Engineer: The target is a flavodoxin-like domain-containing protein from Candidatus Lokiarchaeota archaeon.

Target sequence: MKVWIVHDSTFGNGKSLAEAMAEVFRQQIEVGIGHIKKITPRDVANDKPNLIIVGTPVRAFSTSFASKMWIRGLKRQLREVNHIIPLGMVFLTHAMPKKMVEIWGKRFHKILDRGIAIAEVYPGWLSGRVKDTQGPLEEGTTENFVHTAKQLLENMVK

Starting minibinder: MEERLSGAAFREAAERIIRAFERRHGVRVSRRVMRRVERFLSDATDLFLRYPDVSARDQRMILVEVALFLERSLRRERRRRRRRRRRRR

The two are predicted to dock like this:
Amino acid sequence: MKVWIVHDSTFGNGKSLAEAMAEVFRQQIEVGIGHIKKITPRDVANDKPNLIIVGTPVRAFSTSFASKMWIRGLKRQLREVNHIIPLGMVFLTHAMPKKMVEIWGKRFHKILDRGIAIAEVYPGWLSGRVKDTQGPLEEGTTENFVHTAKQLLENMVK
Amino acid sequence: MEERLSGAAFREAAERIIRAFERRHGVRVSRRVMRRVERFLSDATDLFLRYPDVSARDQRMILVEVALFLERSLRRERRRRRRRRRRRR
């Protein structure tokens, strides 16, 4: 079993959350992790993962264009290697209240969920709220991500 | 516990951000960009009027997003002008 976690973190908050989830998964399964500028969609597709997690910041009224293009690239590469990833999940880092970013979270979720390349996408998106534009994370945020990763791991290894 | 801004005070704060941006850069915000800001501010106002748990800090972070959006929009416009000037017409 293999999990890939990729992010487009600028200030380290998204990276920190990805690393916290990776630490949970590594207890029982193999984990790839990295920034979308360093990890290509082809590298991930060739690994034929069981779970893909993609994180992006919301900033200046948008999610990362690079993250959206990376997902589209992943779907293309998955088709070329005849692999369907059983499960996907998205997360957002954001300073605004969660209710204000809901539209971008729903859009980003839909970008991963659309088509047949990912069999099932975790409902909605996981909120990684920061106290200020550059951080730090709000209290309890990392623990919520760790909890979610534990639930996903339990379901995968059953 | 800091009290959050009224709808009117929130709108005034946003207008101050826009005016400061225009003064700092010597520009006027275009009608297209202003429409996006106005829609965003309307959505934000509806949010904090509906949900009392939206805090004063939340309002400040929403206002920071307006400032970030204005800066990004100007940067994109300046790149377009430089590309056009490099091409002979």
């Amino acid at each position: 079993m293999k999990v890939w976690i990729v992010h487009d973190s600028t200030f380290g908050n998204g990276k920190s959350l990805a690393e916290a989830m990776a630490e949970v998964f590594r207890q029982q399964i193999e984990v790839g992790i990295g920034h979308i500028k360093k990890i290509t969609p082809r590298d991930v597709a060739n690994d034929k993962p069981n779970l893909i997690i993609v994180g992006t910041p919301v900033r200046a009224f948008s999610t990362s264009f690079a993250s959206k293009m990376w997902i589209r690239g992943l779907k293309r590469q998955l088709r070329e290697v005849n692999h369907i990833i059983p499960l996907g999940m998205v997360f957002l880092t954001h300073a605004m209240p969660k209710k204000m970013v809901e539209i971008w979270g729903k859009r980003f979720h839909k970008i991963l969920d659309r088509g047949i390349a990912i069999a099932e996408v975790y409902p909605g998106w996981l909120s990684g709220r920061v106290k200020d534009t550059q951080g730090p994370l709000e209290e309890g945020t990392t623990e919520n991500f760790v909890h979610t990763a534990k639930q996903l791991l339990e379901n995968m290894v059953k | 516990m800091e009290e959050r801004l009224s709808g009117a005070a929130f709108r005034e704060a946003a207008e101050r951000i826009i005016r400061a941006f225009e003064r700092r850069h010597g520009v006027r915000v275009s009608r297209r960009v202003m429409r996006r800001v106005e829609r965003f501010l309307s959505d934000a106002t509806d949010l904090f009027l509906r949900y009392p748990d939206v805090s004063a800090r939340d309002q400040r972070m929403i206002l920071v997003e307006v400032a970030l959006f204005l800066e990004r929009s100007l940067r994109r416009e300046r790149r377009r002008r430089r590309r056009r000037r490099r091409r002979r017409r």

Analyst: All structures and binding outcomes here are computed predictions, not measurements.

Engineer: The first step makes M61F and E65D in binder helix 3. M61 touches target A95, while E65 lies against target R59, F61 and M96 and hydrogen-bonds to the backbone of A60 and F61.

Analyst: Predicted binding is reduced, and the model cannot place the binder reliably. Aspartate may be too short to reach that backbone, or phenylalanine may fit poorly.

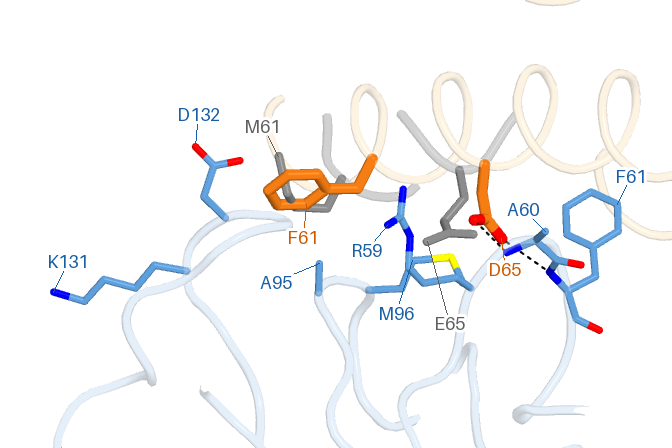
E65D and M61F near target R59, A60, F61, A95 and M96, with old side chains gray, new ones orange and target residues blue. The close-ups each come from a single predicted structure, whose polar contacts are dashed; the text follows the consensus of the predictions, so the two can differ.

Engineer: What about L47Y in helix 2? The leucine rests on target K99 and M100.

Analyst: Predicted affinity rises sharply, making this the best design so far. Tyrosine keeps those contacts and adds target P97, although binder Y51 leaves K99. The broad ring probably covers this largely nonpolar patch more fully.

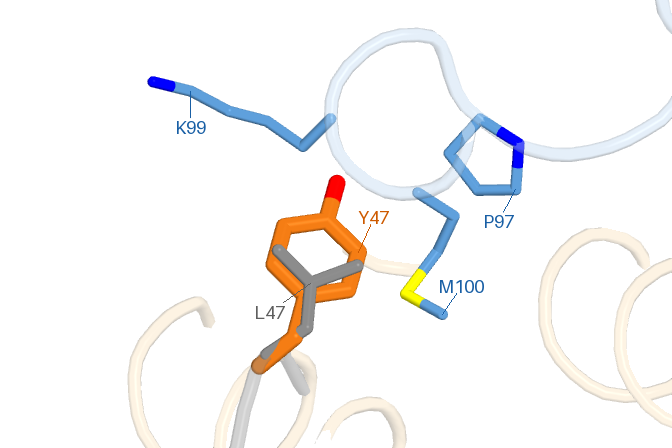
L47Y beside target P97, K99 and M100.

Engineer: Next come E65R and L68F in helix 3. E65 binds the target's A60 backbone, and L68 touches A60.

Analyst: The pair ranks far worse, with no dependable pose. Arginine would put positive charge near target R59, and both replacements are bulkier, so repulsion or crowding is plausible.

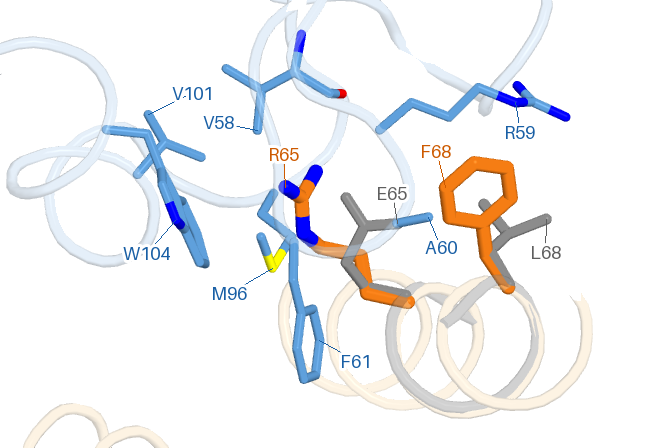
E65R and L68F laid onto the earlier design's pose, near target R59, A60, F61 and M96.

Engineer: And F40N in helix 2? The phenylalanine nestles among target F61, M96, M100 and W104.

Analyst: That is expected to hurt badly. Asparagine retains only F61, which binder R36 and V66 now also contact. Losing hydrophobic cover probably explains the cost in this particular design.

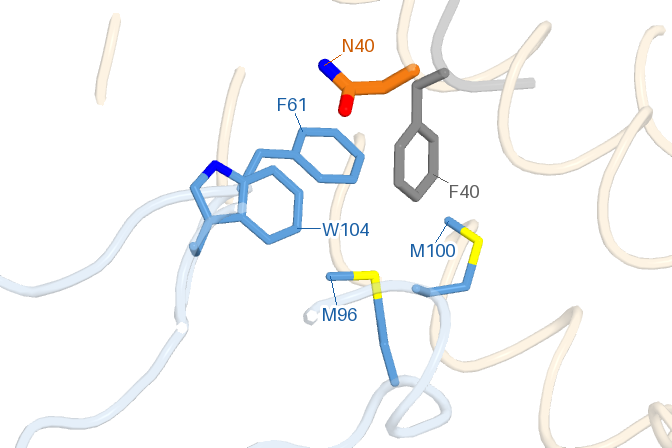
F40N among target F61, M96, M100 and W104.

Engineer: How does L68E fare, replacing the leucine against target A60?

Analyst: It is inferior by the score. Glutamate still touches A60 and forms a salt bridge with target R59, whose backbone gains a hydrogen bond from binder R72. The contacts don't explain the decline, though an exposed salt bridge may not repay the cost of shedding water.

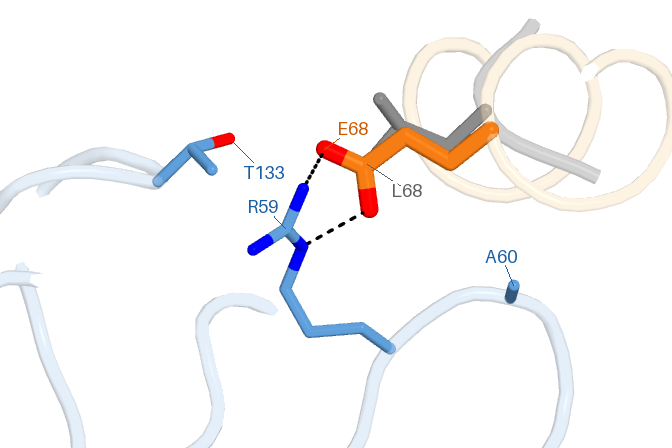
L68E near target R59 and A60.

Engineer: Then Y47S with E65I. Y47 covers target P97, K99 and M100, and E65 bonds to the A60 backbone.

Analyst: Predicted affinity falls steeply, and the binder's position becomes uncertain. Serine lacks the ring's surface, and isoleucine's side chain cannot hydrogen-bond. Either loss could matter.

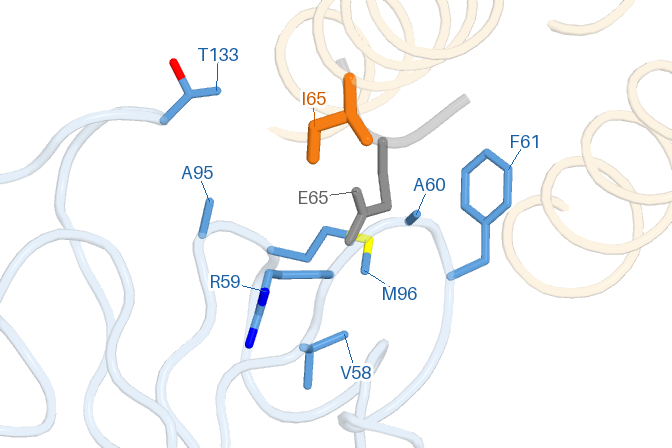
E65I near target R59, A60, F61 and M96.

Engineer: Suppose those same residues, with the same contacts, change through Y47K and E65A.

Analyst: Predicted binding is greatly reduced. Binder K47 finds no lasting partner, and neighboring F48 takes up target K99 and M100. A65 touches target F61 and M96 but loses R59 and the A60 bond. Both sites probably suffer, with lysine perhaps unwelcome beside K99.

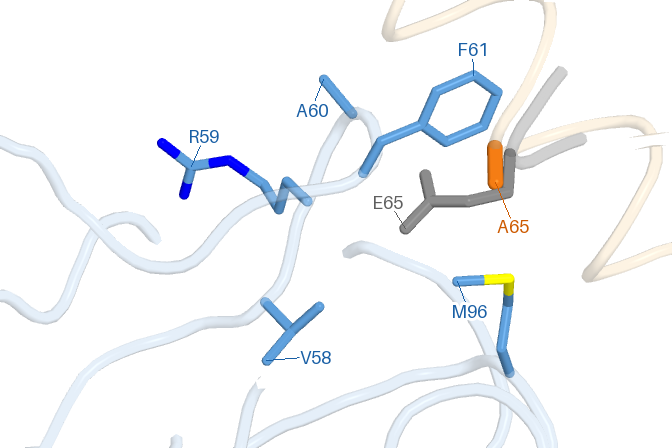
E65A near target R59, A60, F61 and M96.

Engineer: What does V64T do in helix 3? The valine only grazes target T133.

Analyst: Predicted binding is essentially unchanged. Threonine has a similar shape and makes the same faint contact, so its hydroxyl apparently adds little.

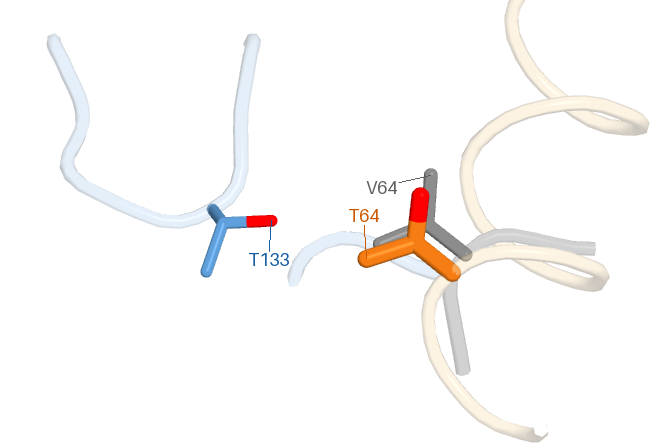
V64T beside target T133.

Engineer: Now Y47R and V66T. Y47 sits on target P97, K99 and M100, while V66, in helix 3, brushes target F61.

Analyst: This step ranks worse. Arginine holds no stable contact, and threonine still just skims F61. Binder F48 again covers K99 and M100, and R72 bonds to the target's R59 backbone, but E65 slips off R59 and F61. Losing the tyrosine seems the likelier cause, though it isn't isolated.

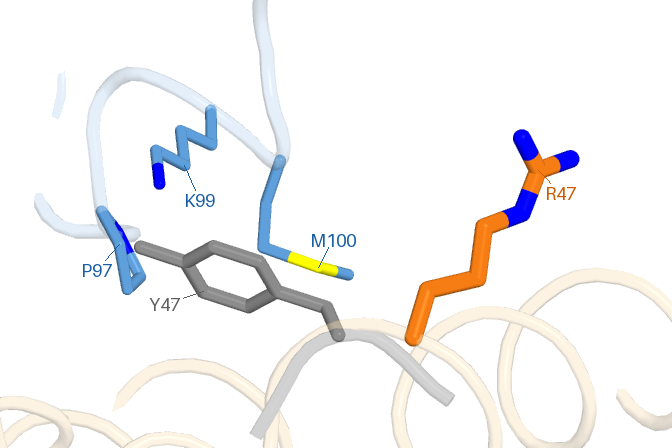
Y47R near target P97, K99 and M100.

Engineer: What about V27I with E65A? V27 is in a binder loop with no regular target contact, and E65 has its bond to target A60.

Analyst: Together they are expected to hurt severely, and no trustworthy pose emerges. Removing that bond is the natural suspect, but V27I could affect the binder's fold.

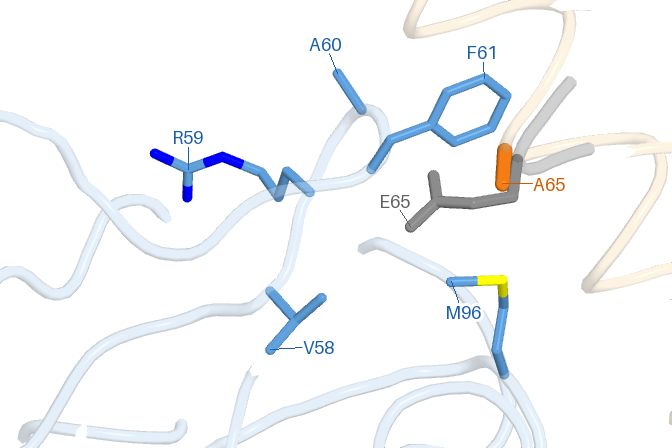
E65A beside target R59, A60, F61 and M96.

Engineer: Next are F48M and E65Q. F48, in helix 2, has no persistent target contact in the best design so far. E65 touches target R59, F61 and M96 and bonds to A60.

Analyst: Predicted binding is improved, and both edits carry forward. Glutamine keeps the A60 bond and the F61 and M96 contacts, but not R59. Binder Y51 regains target K99, V64 settles on T133, and A44 leaves M100. A neutral amide of glutamate's length may be easier to bury here. M48 makes no steady contact, but could contribute indirectly.

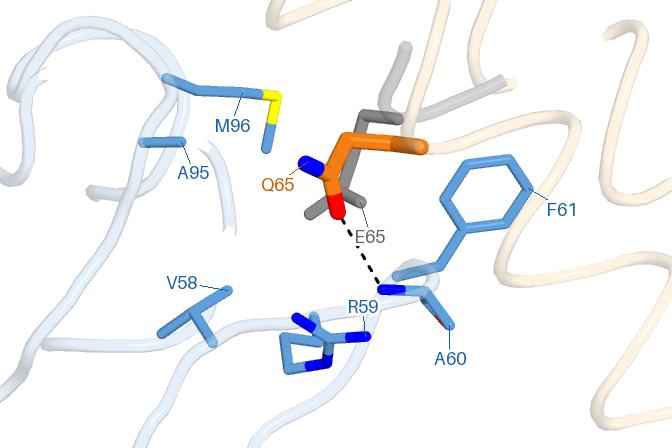
E65Q near target R59, A60, F61 and M96.

Engineer: Then D43H and R57H. D43, in helix 2, doesn't consistently reach the target. R57, in helix 3, hydrogen-bonds to the target's K131 backbone.

Analyst: The pair is superior by the score and becomes the best design so far. H43 bonds to the target's M100 backbone and lies against M100 and W104. H57 preserves the K131 bond, while binder R72 stops leaning on A60. The new H43 contacts offer a reason, though less positive charge near target R129 might also help.

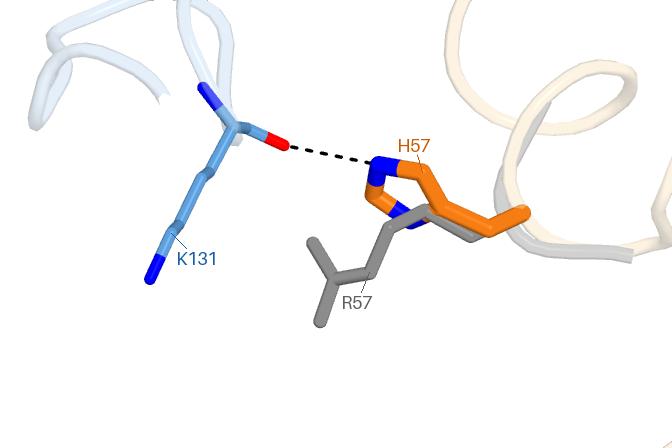
R57H beside target K131.

Engineer: How about V29A with Q65A? V29 is a loop residue without a firm target contact. Q65 bonds to target A60 and touches F61 and M96.

Analyst: Predicted affinity falls. Binder A29 stays out of contact, and A65 keeps F61 and M96 without the bond. Binder H43 loses target W104 and R72 loses S62, while A44 gains M100 and V66 gains F61. This again suggests that the backbone bond matters, although V29A may share the blame.

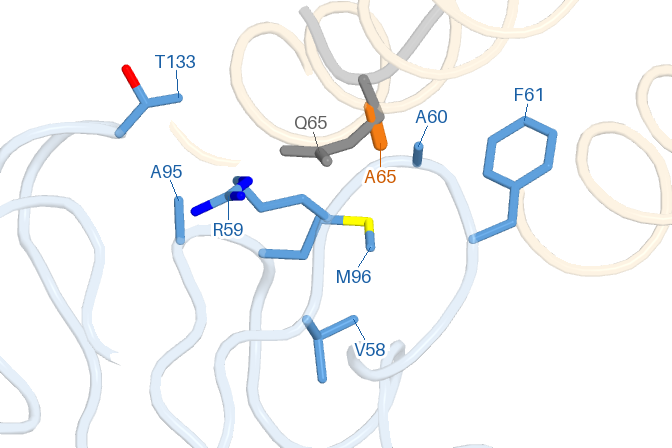
Q65A near target A60, F61 and M96.

Engineer: Now G7I with F40N. G7, in helix 1, has no steady target partner, and F40 still contacts target F61, M96, M100 and W104.

Analyst: They rank about the same, and neither is kept. Binder I7 stays out of contact and N40 retains only F61, while A44 picks up M100 and V66 picks up F61. F40N was costly earlier, so the edits adopted since, or G7I, may cushion it.

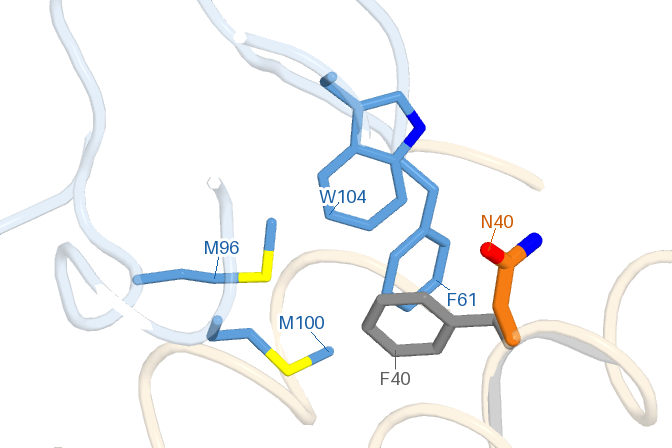
F40N beside target F61, M96, M100 and W104.

Engineer: And F40N with H43L? F40 fills that same hydrophobic patch, while H43 bonds to target M100 and touches W104.

Analyst: Predicted binding is again about unchanged, and neither edit stays. N40 keeps only target F61, and L43 hardly reaches M100. Binder A44 and V66 make the same gains, and R72 loses target S62. Neither H43 nor G7I seems necessary for tolerating F40N, and the contacts don't explain why so much loss costs so little.

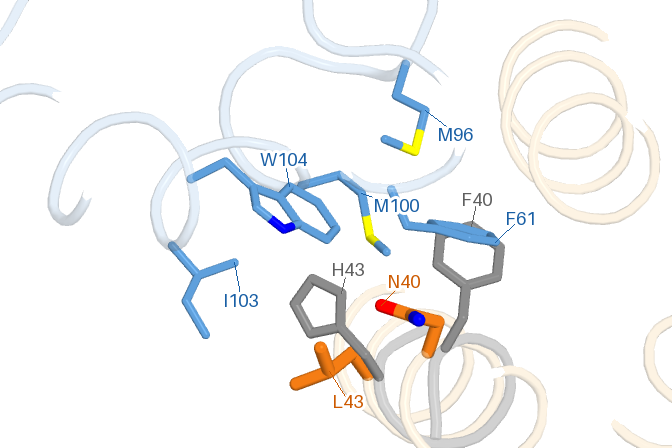
F40N and H43L near target F61, M96, M100 and W104.

Engineer: Which design is best overall?

Analyst: The one carrying D43H, L47Y, F48M, R57H and E65Q. It ranks far better than the start, with a confidently predicted interface.

Final sequence: MEERLSGAAFREAAERIIRAFERRHGVRVSRRVMRRVERFLSHATDYMLRYPDVSAHDQRMILVQVALFLERSLRRERRRRRRRRRRRR

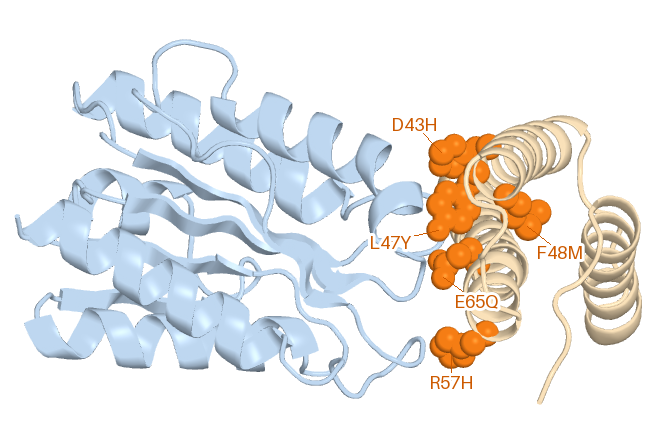
The final complex, with the target pale blue, the binder pale orange and side chains that differ from the start as orange spheres.

Engineer: So what does this target want from a binder?

Analyst: The predictions favor nonpolar cover over target F61, M96, P97, M100 and W104. Tyrosine at binder position 47, spanning P97, K99 and M100, has the clearest support. Binder F40, I62 and F69 add hydrophobic contact, although F40 appears replaceable in the later design.

At binder position 65, they favor a side chain that hydrogen-bonds to the target's A60 backbone, with glutamine in the best design. That design also bonds H43 to the target's M100 backbone and H57 to the K131 backbone, though neither edit is tested alone. Binder D58 pairs with target R129, and R72 bonds to A60 and S62.

The predictions discourage serine, lysine or arginine at binder position 47, and aspartate, arginine, isoleucine or alanine at 65, though all are seen only in paired edits. They also prefer leucine to glutamate at 68, despite the salt bridge glutamate offers.